A nanobody against a helical site on a Dorcoceras hygrometricum protein

The site poses a problem of mixed chemistry. Its helices and loops set nonpolar side chains among glutamates and lysines, so a binder has to cover greasy surface without stranding the neighbouring charges. The target was the No apical meristem-associated C-terminal domain-containing protein of Dorcoceras hygrometricum, possibly just one domain of it. All structures and binding effects here were computed rather than measured, and could be mistaken.

Target sequence: MKEGHRDLLNVLQQGSTDLQQNYDIRMLELQNEKKKLEIQQQKIALATLQEENKILYIDLNTIGEPEVRDMVRKERAKILQKRNAARDQQEHETFGNYFGDLGGSGSNLGDY

Starting nanobody, numbered sequentially along the chain: EVQLVESGGGLVQAGGSLRLSCVASGINSNVFVMAWYRQPPGNERDWVATILRYSPFYADSVKGRFTVSRDNAKNTLYLQMNSLEPEDTATYYCWDLIRTIWGQGTLVTVSS

A model of the two together, with the target as the first chain:
């Protein structure tokens, strides 16, 4: 086996390894950026829930102006409607996962 | 201890503008469920504006001239007052709907 032939194969093998390492590094960077974005979204969602809970816990009897009381009542209704829609979406996804192949009622198969 | 501090009041000519600030502090402080009231000399406090998170509401007498806004990073509520009239002369108060507390007020005098 000629020495020049083996040297060429080593160079080609090293080039392929370098390309794979560059792809692996870039993929890890993308995964880390995705996780960072997900954490930021979770923090925003938590802050939103905390603000909404403060509104839901306002004692309407401490508000003297009927117009202001009605505004709070309407905002509370918007919050509850949003939460009900999210709950309905979760139920749909859970139902689909449980009965993805069967399509039957979860109650008849022990949704309990 | 003072937990709501209004500022930005003063003397202004009719047709002029002022921007009031209300800095909130203390445990459970907020600027997203807040109101502005005003007390003309010798009269009762009147509702001016309310903010419920991102939804502003205004008394008919100020609609289109006044804008309420907030800056969560500064824990500050604002009232931008444009096209001021002598009838807008009052001490302006911010009110925390959650903690049910008043600020000390800032005087606005509109001269003709």
């Amino acid at each position: 086996m000629k020495e020049g032939h083996r040297d060429l194969l080593n160079v080609l093998q090293q080039g392929s390894t370098d390309l794979q390492q560059n792809y692996d590094i870039r993929m890890l960077e993308l995964q880390n950026e995705k996780k960072k974005l997900e954490i930021q979204q979770q923090k925003i969602a938590l802050a939103t829930l905390q603000e909404e809970n403060k509104i839901l816990y306002i004692d309407l009897n401490t508000i003297g102006e009927p117009e202001v009381r009605d505004m709070v009542r309407k905002e509370r209704a918007k919050i509850l409607q949003k939460r009900n829609a999210a709950r309905d979406q979760q139920e749909h996804e859970t139902f689909g996962n449980y009965f993805g192949d069967l399509g039957g009622s979860g109650s008849n198969l022990g949704d309990y | 201890e003072v937990q709501l501090v209004e500022s930005g009041g003063g003397l202004v000519q009719a047709g002029g503008s002022l921007r009031l600030s209300c800095v909130a502090s203390g445990i459970n402080s907020n600027v997203f469920v807040m109101a502005w009231y005003r007390q003309p000399p010798g009269n009762e406090r009147d509702w001016v504006a309310t903010i419920l998170r991102y939804s502003p509401f205004y008394a008919d007498s100020v609609k289109g001239r006044f804008t309420v806004s907030r800056d969560n990073a500064k824990n500050t509520l604002y009232l931008q007052m444009n096209s001021l009239e002598p009838e807008d002369t009052a001490t302006y108060y911010c009110w925390d709907l959650i903690r049910t507390i008043w600020g000390q007020g800032t005087l606005v005098t509109v001269s003709s």

At the start, the binder's CDR1 lay against target E51, K54, I55 and I58. CDR2 covered target M71, V72 and E75 and formed salt bridges to E51 and E52, while CDR3 reached target K54 and T62. From the framework, Y37 hydrogen bonded to target E65 and W47 rested on target V68 and M71. Each candidate added one binder mutation to the running best.

The first candidate was F32V in CDR1, and this form of the binder was predicted to grip the target more tightly. Valine packed on target E51 and K54 just as phenylalanine had, so the ring seemed dispensable. Binder R53 left target I55 and gained a hydrogen bond to T48, and binder S55 gained one to target E75. The smaller residue may have let the loops settle closer to these polar partners. F32V was carried forward.

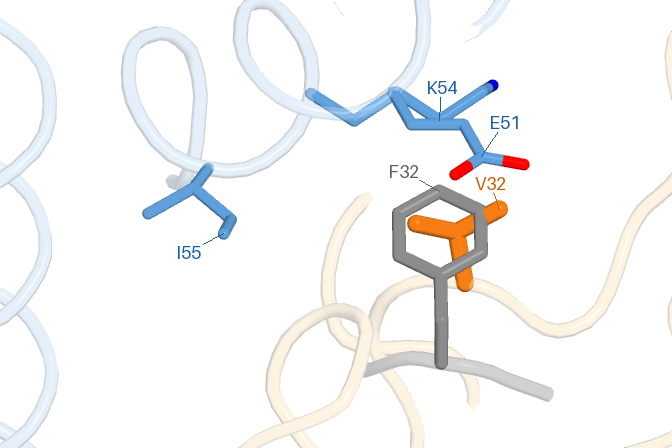
F32V beside target E51, K54 and I55, with the old side chain in gray, the new one in orange and target residues in blue. Dashes in these pictures mark polar contacts in a single prediction; the discussion ignores those that don't recur across predictions.

For the F57G variant, in CDR2, the predicted strength of binding grew. Phenylalanine had lain against target M71 and E75, whereas glycine only grazed M71. Lost contact does not explain a gain, though the ring may have been crowding the helix, or glycine may have eased the backbone. F57G joined the running best.

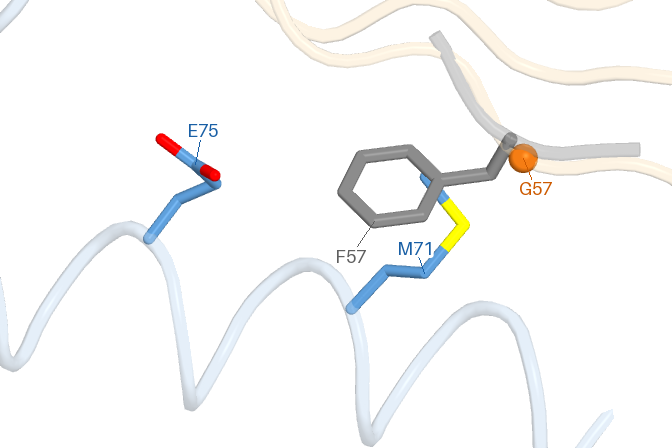
F57G with target M71 and E75.

With V33F in CDR1, computed affinity fell far below the running best. Valine had sat on target K54, I55 and I58. The ring kept I58 but otherwise reached toward target I63, V68 and V72, and binder T100 lost target T62. The extra bulk probably displaced the binder, and the mutation was dropped.

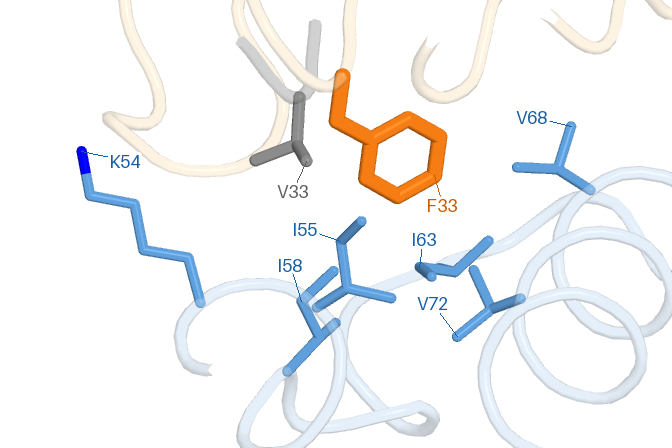
V33F with target K54, I55, I58, I63, V68 and V72.

The L52M form, altered in CDR2, was predicted to hold the target much less tightly. Methionine kept leucine's contacts with target M71, V72 and E75 but lost I55, and binder V33 came away from target K54 and I58. A flexible, unbranched chain apparently could not stand in for leucine's compact shape. L52 stayed.

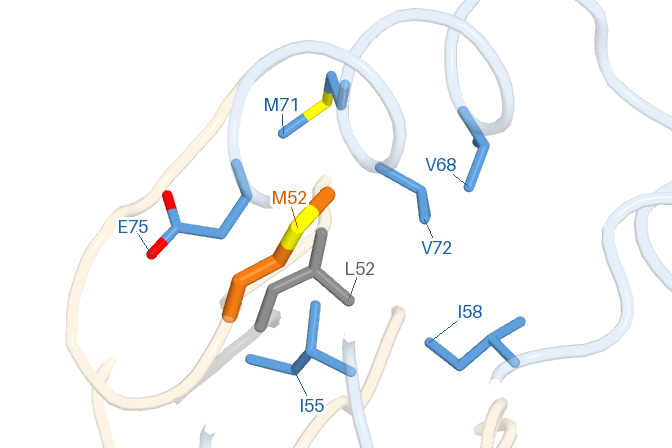
L52M with target I55, I58, M71, V72 and E75.

For I98F in CDR3, the modelled strength of binding rose. Isoleucine had packed on target K54 and I58, and phenylalanine kept K54 while exchanging I58 for Y57. An aromatic ring can lie against both a tyrosine and the hydrocarbon stem of a lysine, which plausibly accounted for the gain. The running best now held F32V, F57G and I98F.

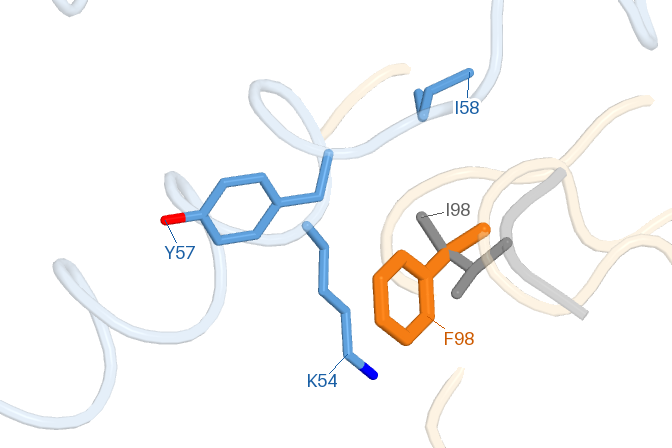
I98F with target K54, Y57 and I58.

V33F was tried on this new background, and predicted affinity was greatly diminished. Where valine had touched target K54, I55 and I58, the ring found no stable partner. Binder L97 lost target I58 and binder F98 lost target Y57. New salt bridges from binder R53 to target E52 and E75 evidently did not make up for the disturbed packing, and V33 was kept.

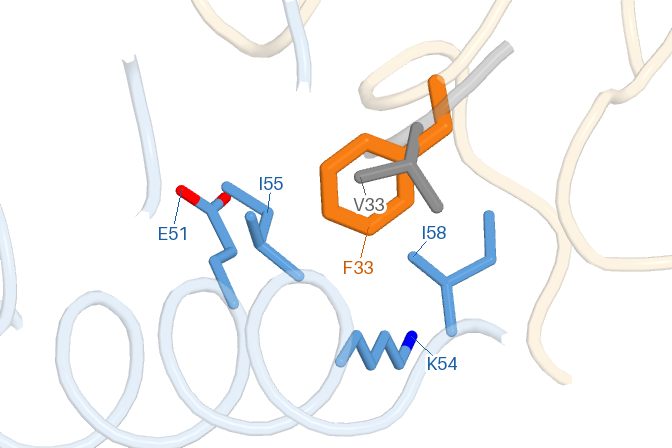
V33F with target E51, K54, I55 and I58.

The L97Y form, changed in CDR3, was expected to grip less tightly. Leucine had rested on target I58, and tyrosine extended to I63 and V68 as well. However, binder V33 lost target K54 and binder R53 lost its packing on target E51. The larger residue seemed to gain its reach by shifting the rest of the interface, and it was not adopted.

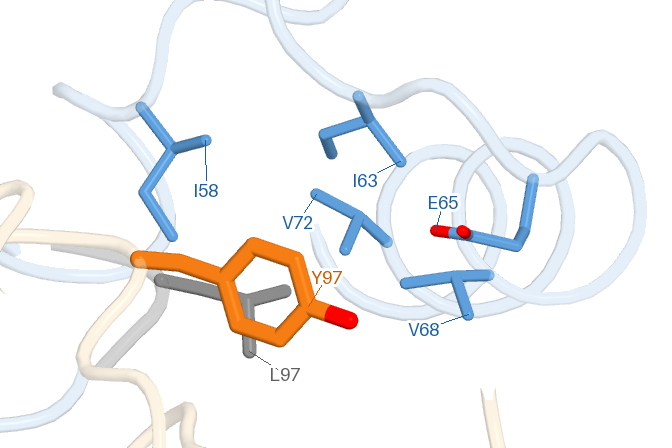
L97Y with target I58, I63, E65, V68 and V72.

For the S55R variant, in CDR2, predicted binding persisted at about the same strength. Serine's hydrogen bond to target E75 became a salt bridge, but the arginine also came near the positive charge of target K78. Attraction and repulsion may have cancelled. The running best was unchanged.

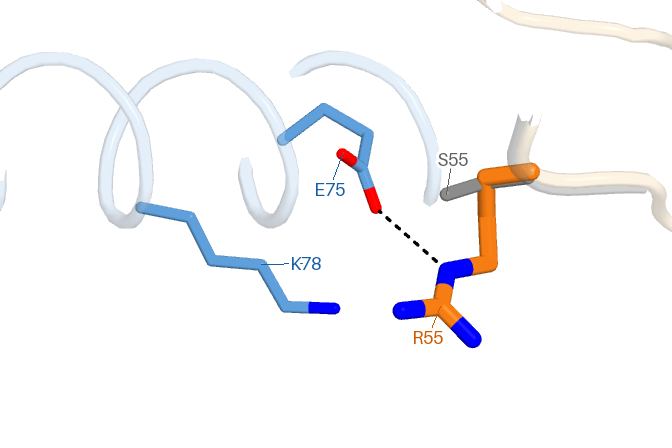
S55R with target E75 and K78.

With V31L in CDR1, computed affinity was essentially retained. Neither valine nor leucine made lasting contact with the target, so the added carbon presumably had nothing to act on. It was not carried forward.

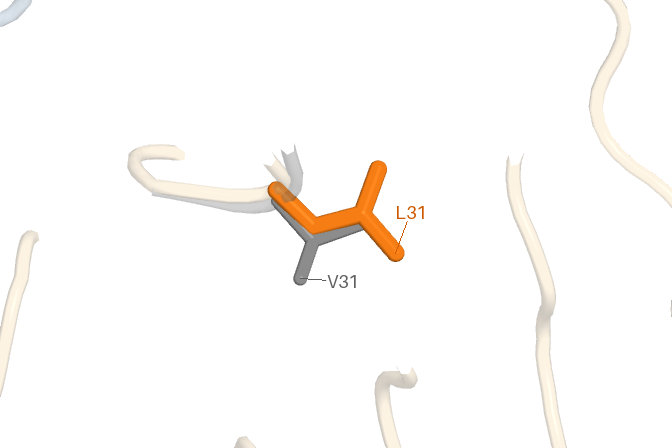
V31L, with no target residue near enough to be drawn.

The S55N form was predicted to grip about as tightly as the running best. Asparagine packed on target E75 and hydrogen bonded to it, as serine did. This position seemed content with a range of hydrogen bond donors, and serine remained.

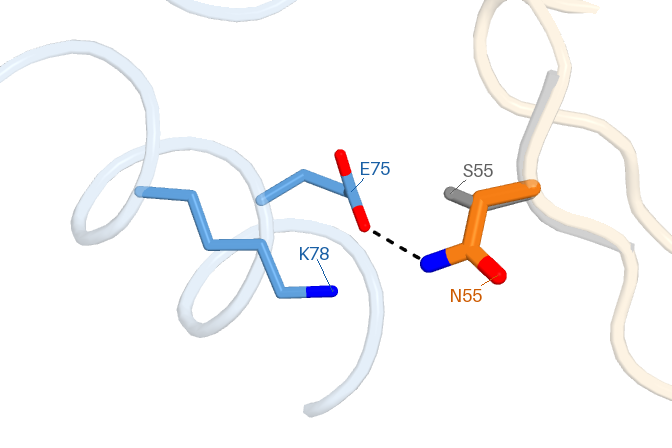
S55N with target E75 and K78.

For W95F in CDR3, the expected strength of binding held roughly steady. Tryptophan had only brushed target T62, and phenylalanine had no consistent contact, although binder L97 picked up target I63. Neither ring appeared to contribute much directly. W95 was left in place.

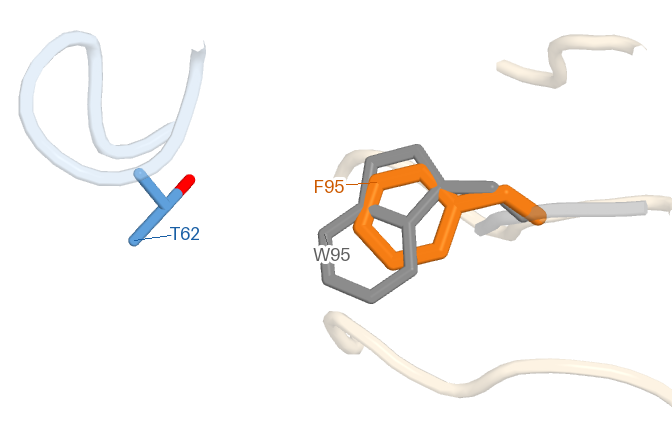
W95F with target T62.

With R53Y in CDR2, predicted affinity dropped far below the running best. Arginine had packed on target E51 and formed a salt bridge with it. Tyrosine spread over target T48, E51, E52 and I55, with a backbone hydrogen bond to E75, but offered no charge to this acidic patch. Binder N30 and V33 also lost their hold on target K54. The missing salt bridge and the shifted CDR1 probably outweighed the wider contact, so R53 stayed.

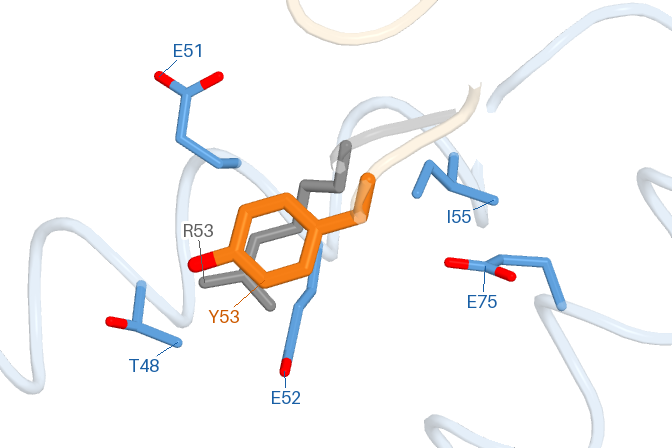
R53Y with target T48, E51, E52, I55 and E75.

The V33I form was modelled as gripping much less tightly. Valine's packing on target K54, I55 and I58 gave way to glancing contact with I58, V68 and V72, and binder N30 lost its hydrogen bond to target K54. Taken with the phenylalanine results, this suggested a space too snug for even one more carbon. The mutation was discarded.

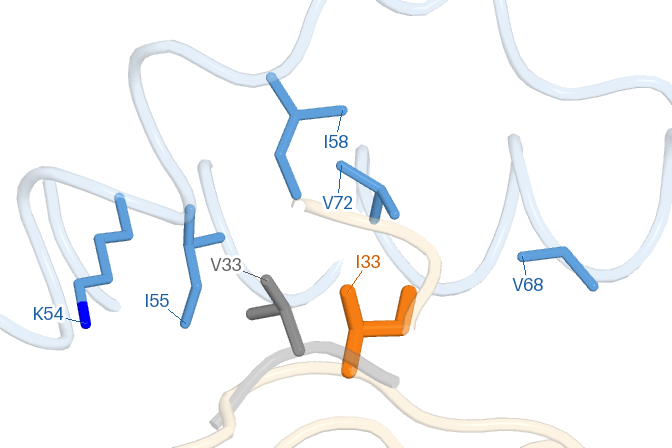
V33I with target K54, I55, I58, V68 and V72.

For the L97E variant, the predicted strength of binding shrank sharply. Leucine had packed on target I58, but with glutamate no reliable bound arrangement emerged, so there were no new contacts to read. Putting a charge against nonpolar surface was the likely cost. Leucine was retained.

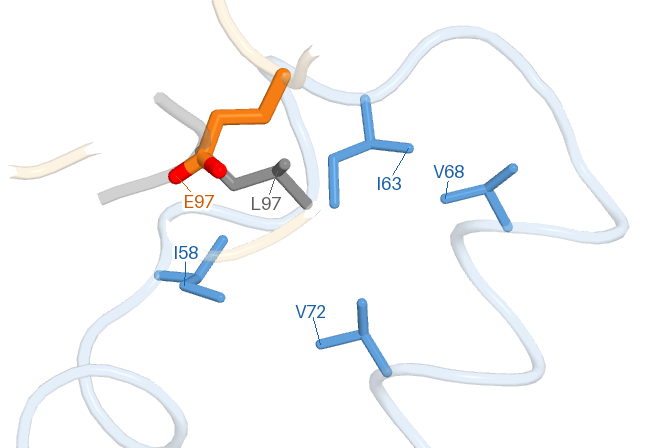
L97E with target I58, I63, V68 and V72.

With F98Y, computed affinity stayed close to the running best. Tyrosine lay on target K54 and Y57 as phenylalanine did, which implied that the ring mattered and the hydroxyl added little. F98 remained.

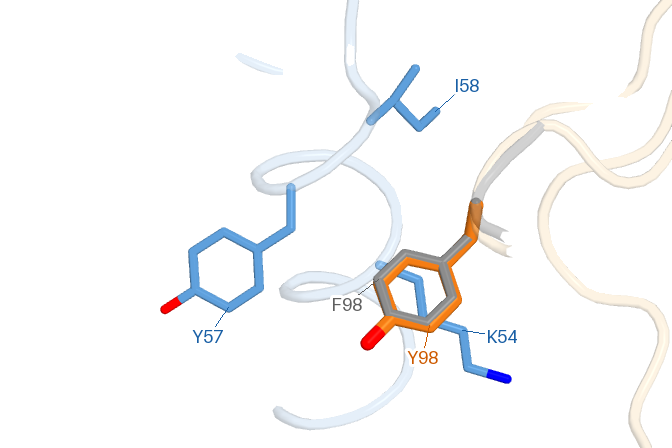
F98Y with target K54, Y57 and I58.

The L97V form was predicted to hold the target far less tightly. Valine kept leucine's contact with target I58 and added I63, yet binder V33 lost target K54 and I55. The shorter chain may have drawn the binder out of register, so being nonpolar did not seem sufficient here. It was set aside.

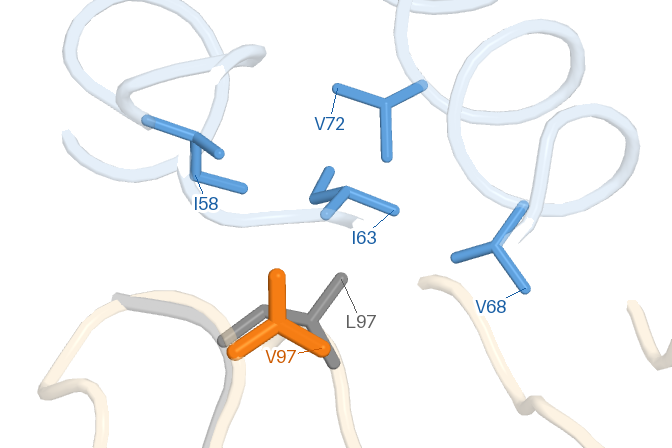
L97V with target I58, I63, V68 and V72.

For L52Y, the modelled strength of binding fell steeply. Leucine had nestled against target M71, V72 and E75, whereas the tyrosine variant could not be placed on the target with confidence. The ring was perhaps too large for a spot that had also disfavored methionine. L52 was kept.

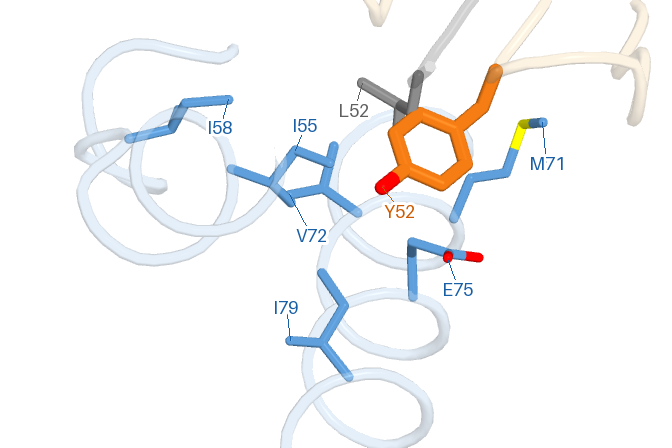
L52Y with target I55, I58, M71, V72, E75 and I79.

With L97A, predicted affinity was much diminished. In place of leucine's packing on target I58, alanine merely skimmed I58 and T62. Binder V33 lost target K54 and I55, and the salt bridge from binder R53 moved from target E51 to E75. Leucine's size and shape probably helped to seat the whole binder, and alanine was not taken up.

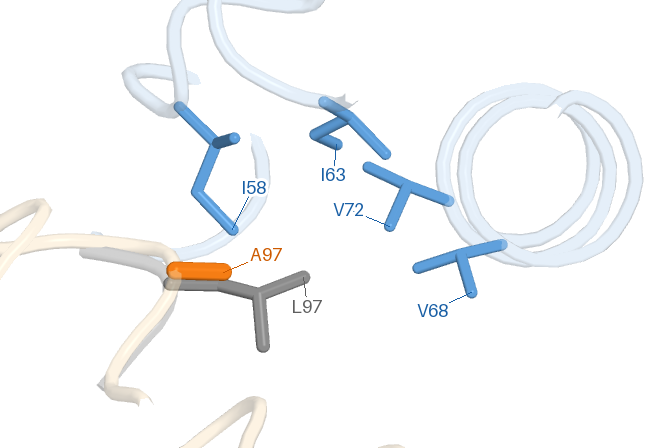
L97A with target I58, I63, V68 and V72.

The best design overall carried F32V, F57G and I98F. It was predicted to bind far better than the starting nanobody, with moderate confidence in the modelled interface.

Final sequence: EVQLVESGGGLVQAGGSLRLSCVASGINSNVVVMAWYRQPPGNERDWVATILRYSPGYADSVKGRFTVSRDNAKNTLYLQMNSLEPEDTATYYCWDLFRTIWGQGTLVTVSS

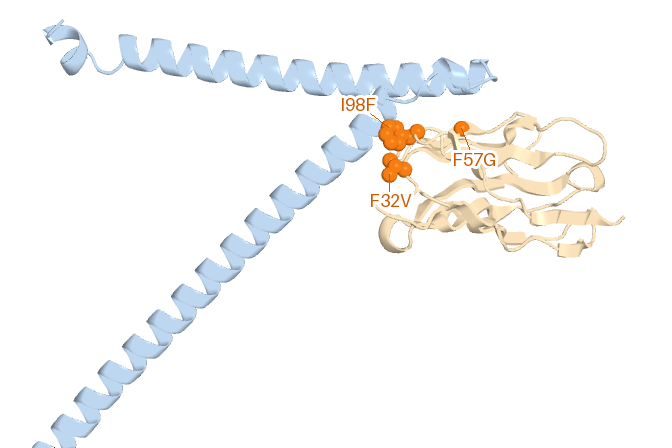
The whole final complex, with the target in pale blue, the binder in pale orange and the side chains that differ from the start as orange spheres.

For this target, the predictions favored closely fitted aliphatic side chains at the centre of the binder's interface: V33 on target K54, I55 and I58, L52 on target M71, V72 and E75, and L97 on target I58. Around these they favored arginine at binder position 53 to pair with target E51, and phenylalanine or tyrosine at 98 against target K54 and Y57. Valine at binder position 32 and glycine at 57 did better than phenylalanine. Binder position 55 accepted serine, asparagine or arginine facing target E75, and positions 31 and 95 tolerated the conservative changes tried. Framework Y37 and W47 also touched the target, around E65 and V68, but were never varied.

The predictions argued against enlarging binder V33, replacing L52 with a flexible or aromatic chain, making L97 smaller, larger or charged, and trading the charge of R53 for a ring. Touching more of the target was no advantage when it came with a loss of the existing fit.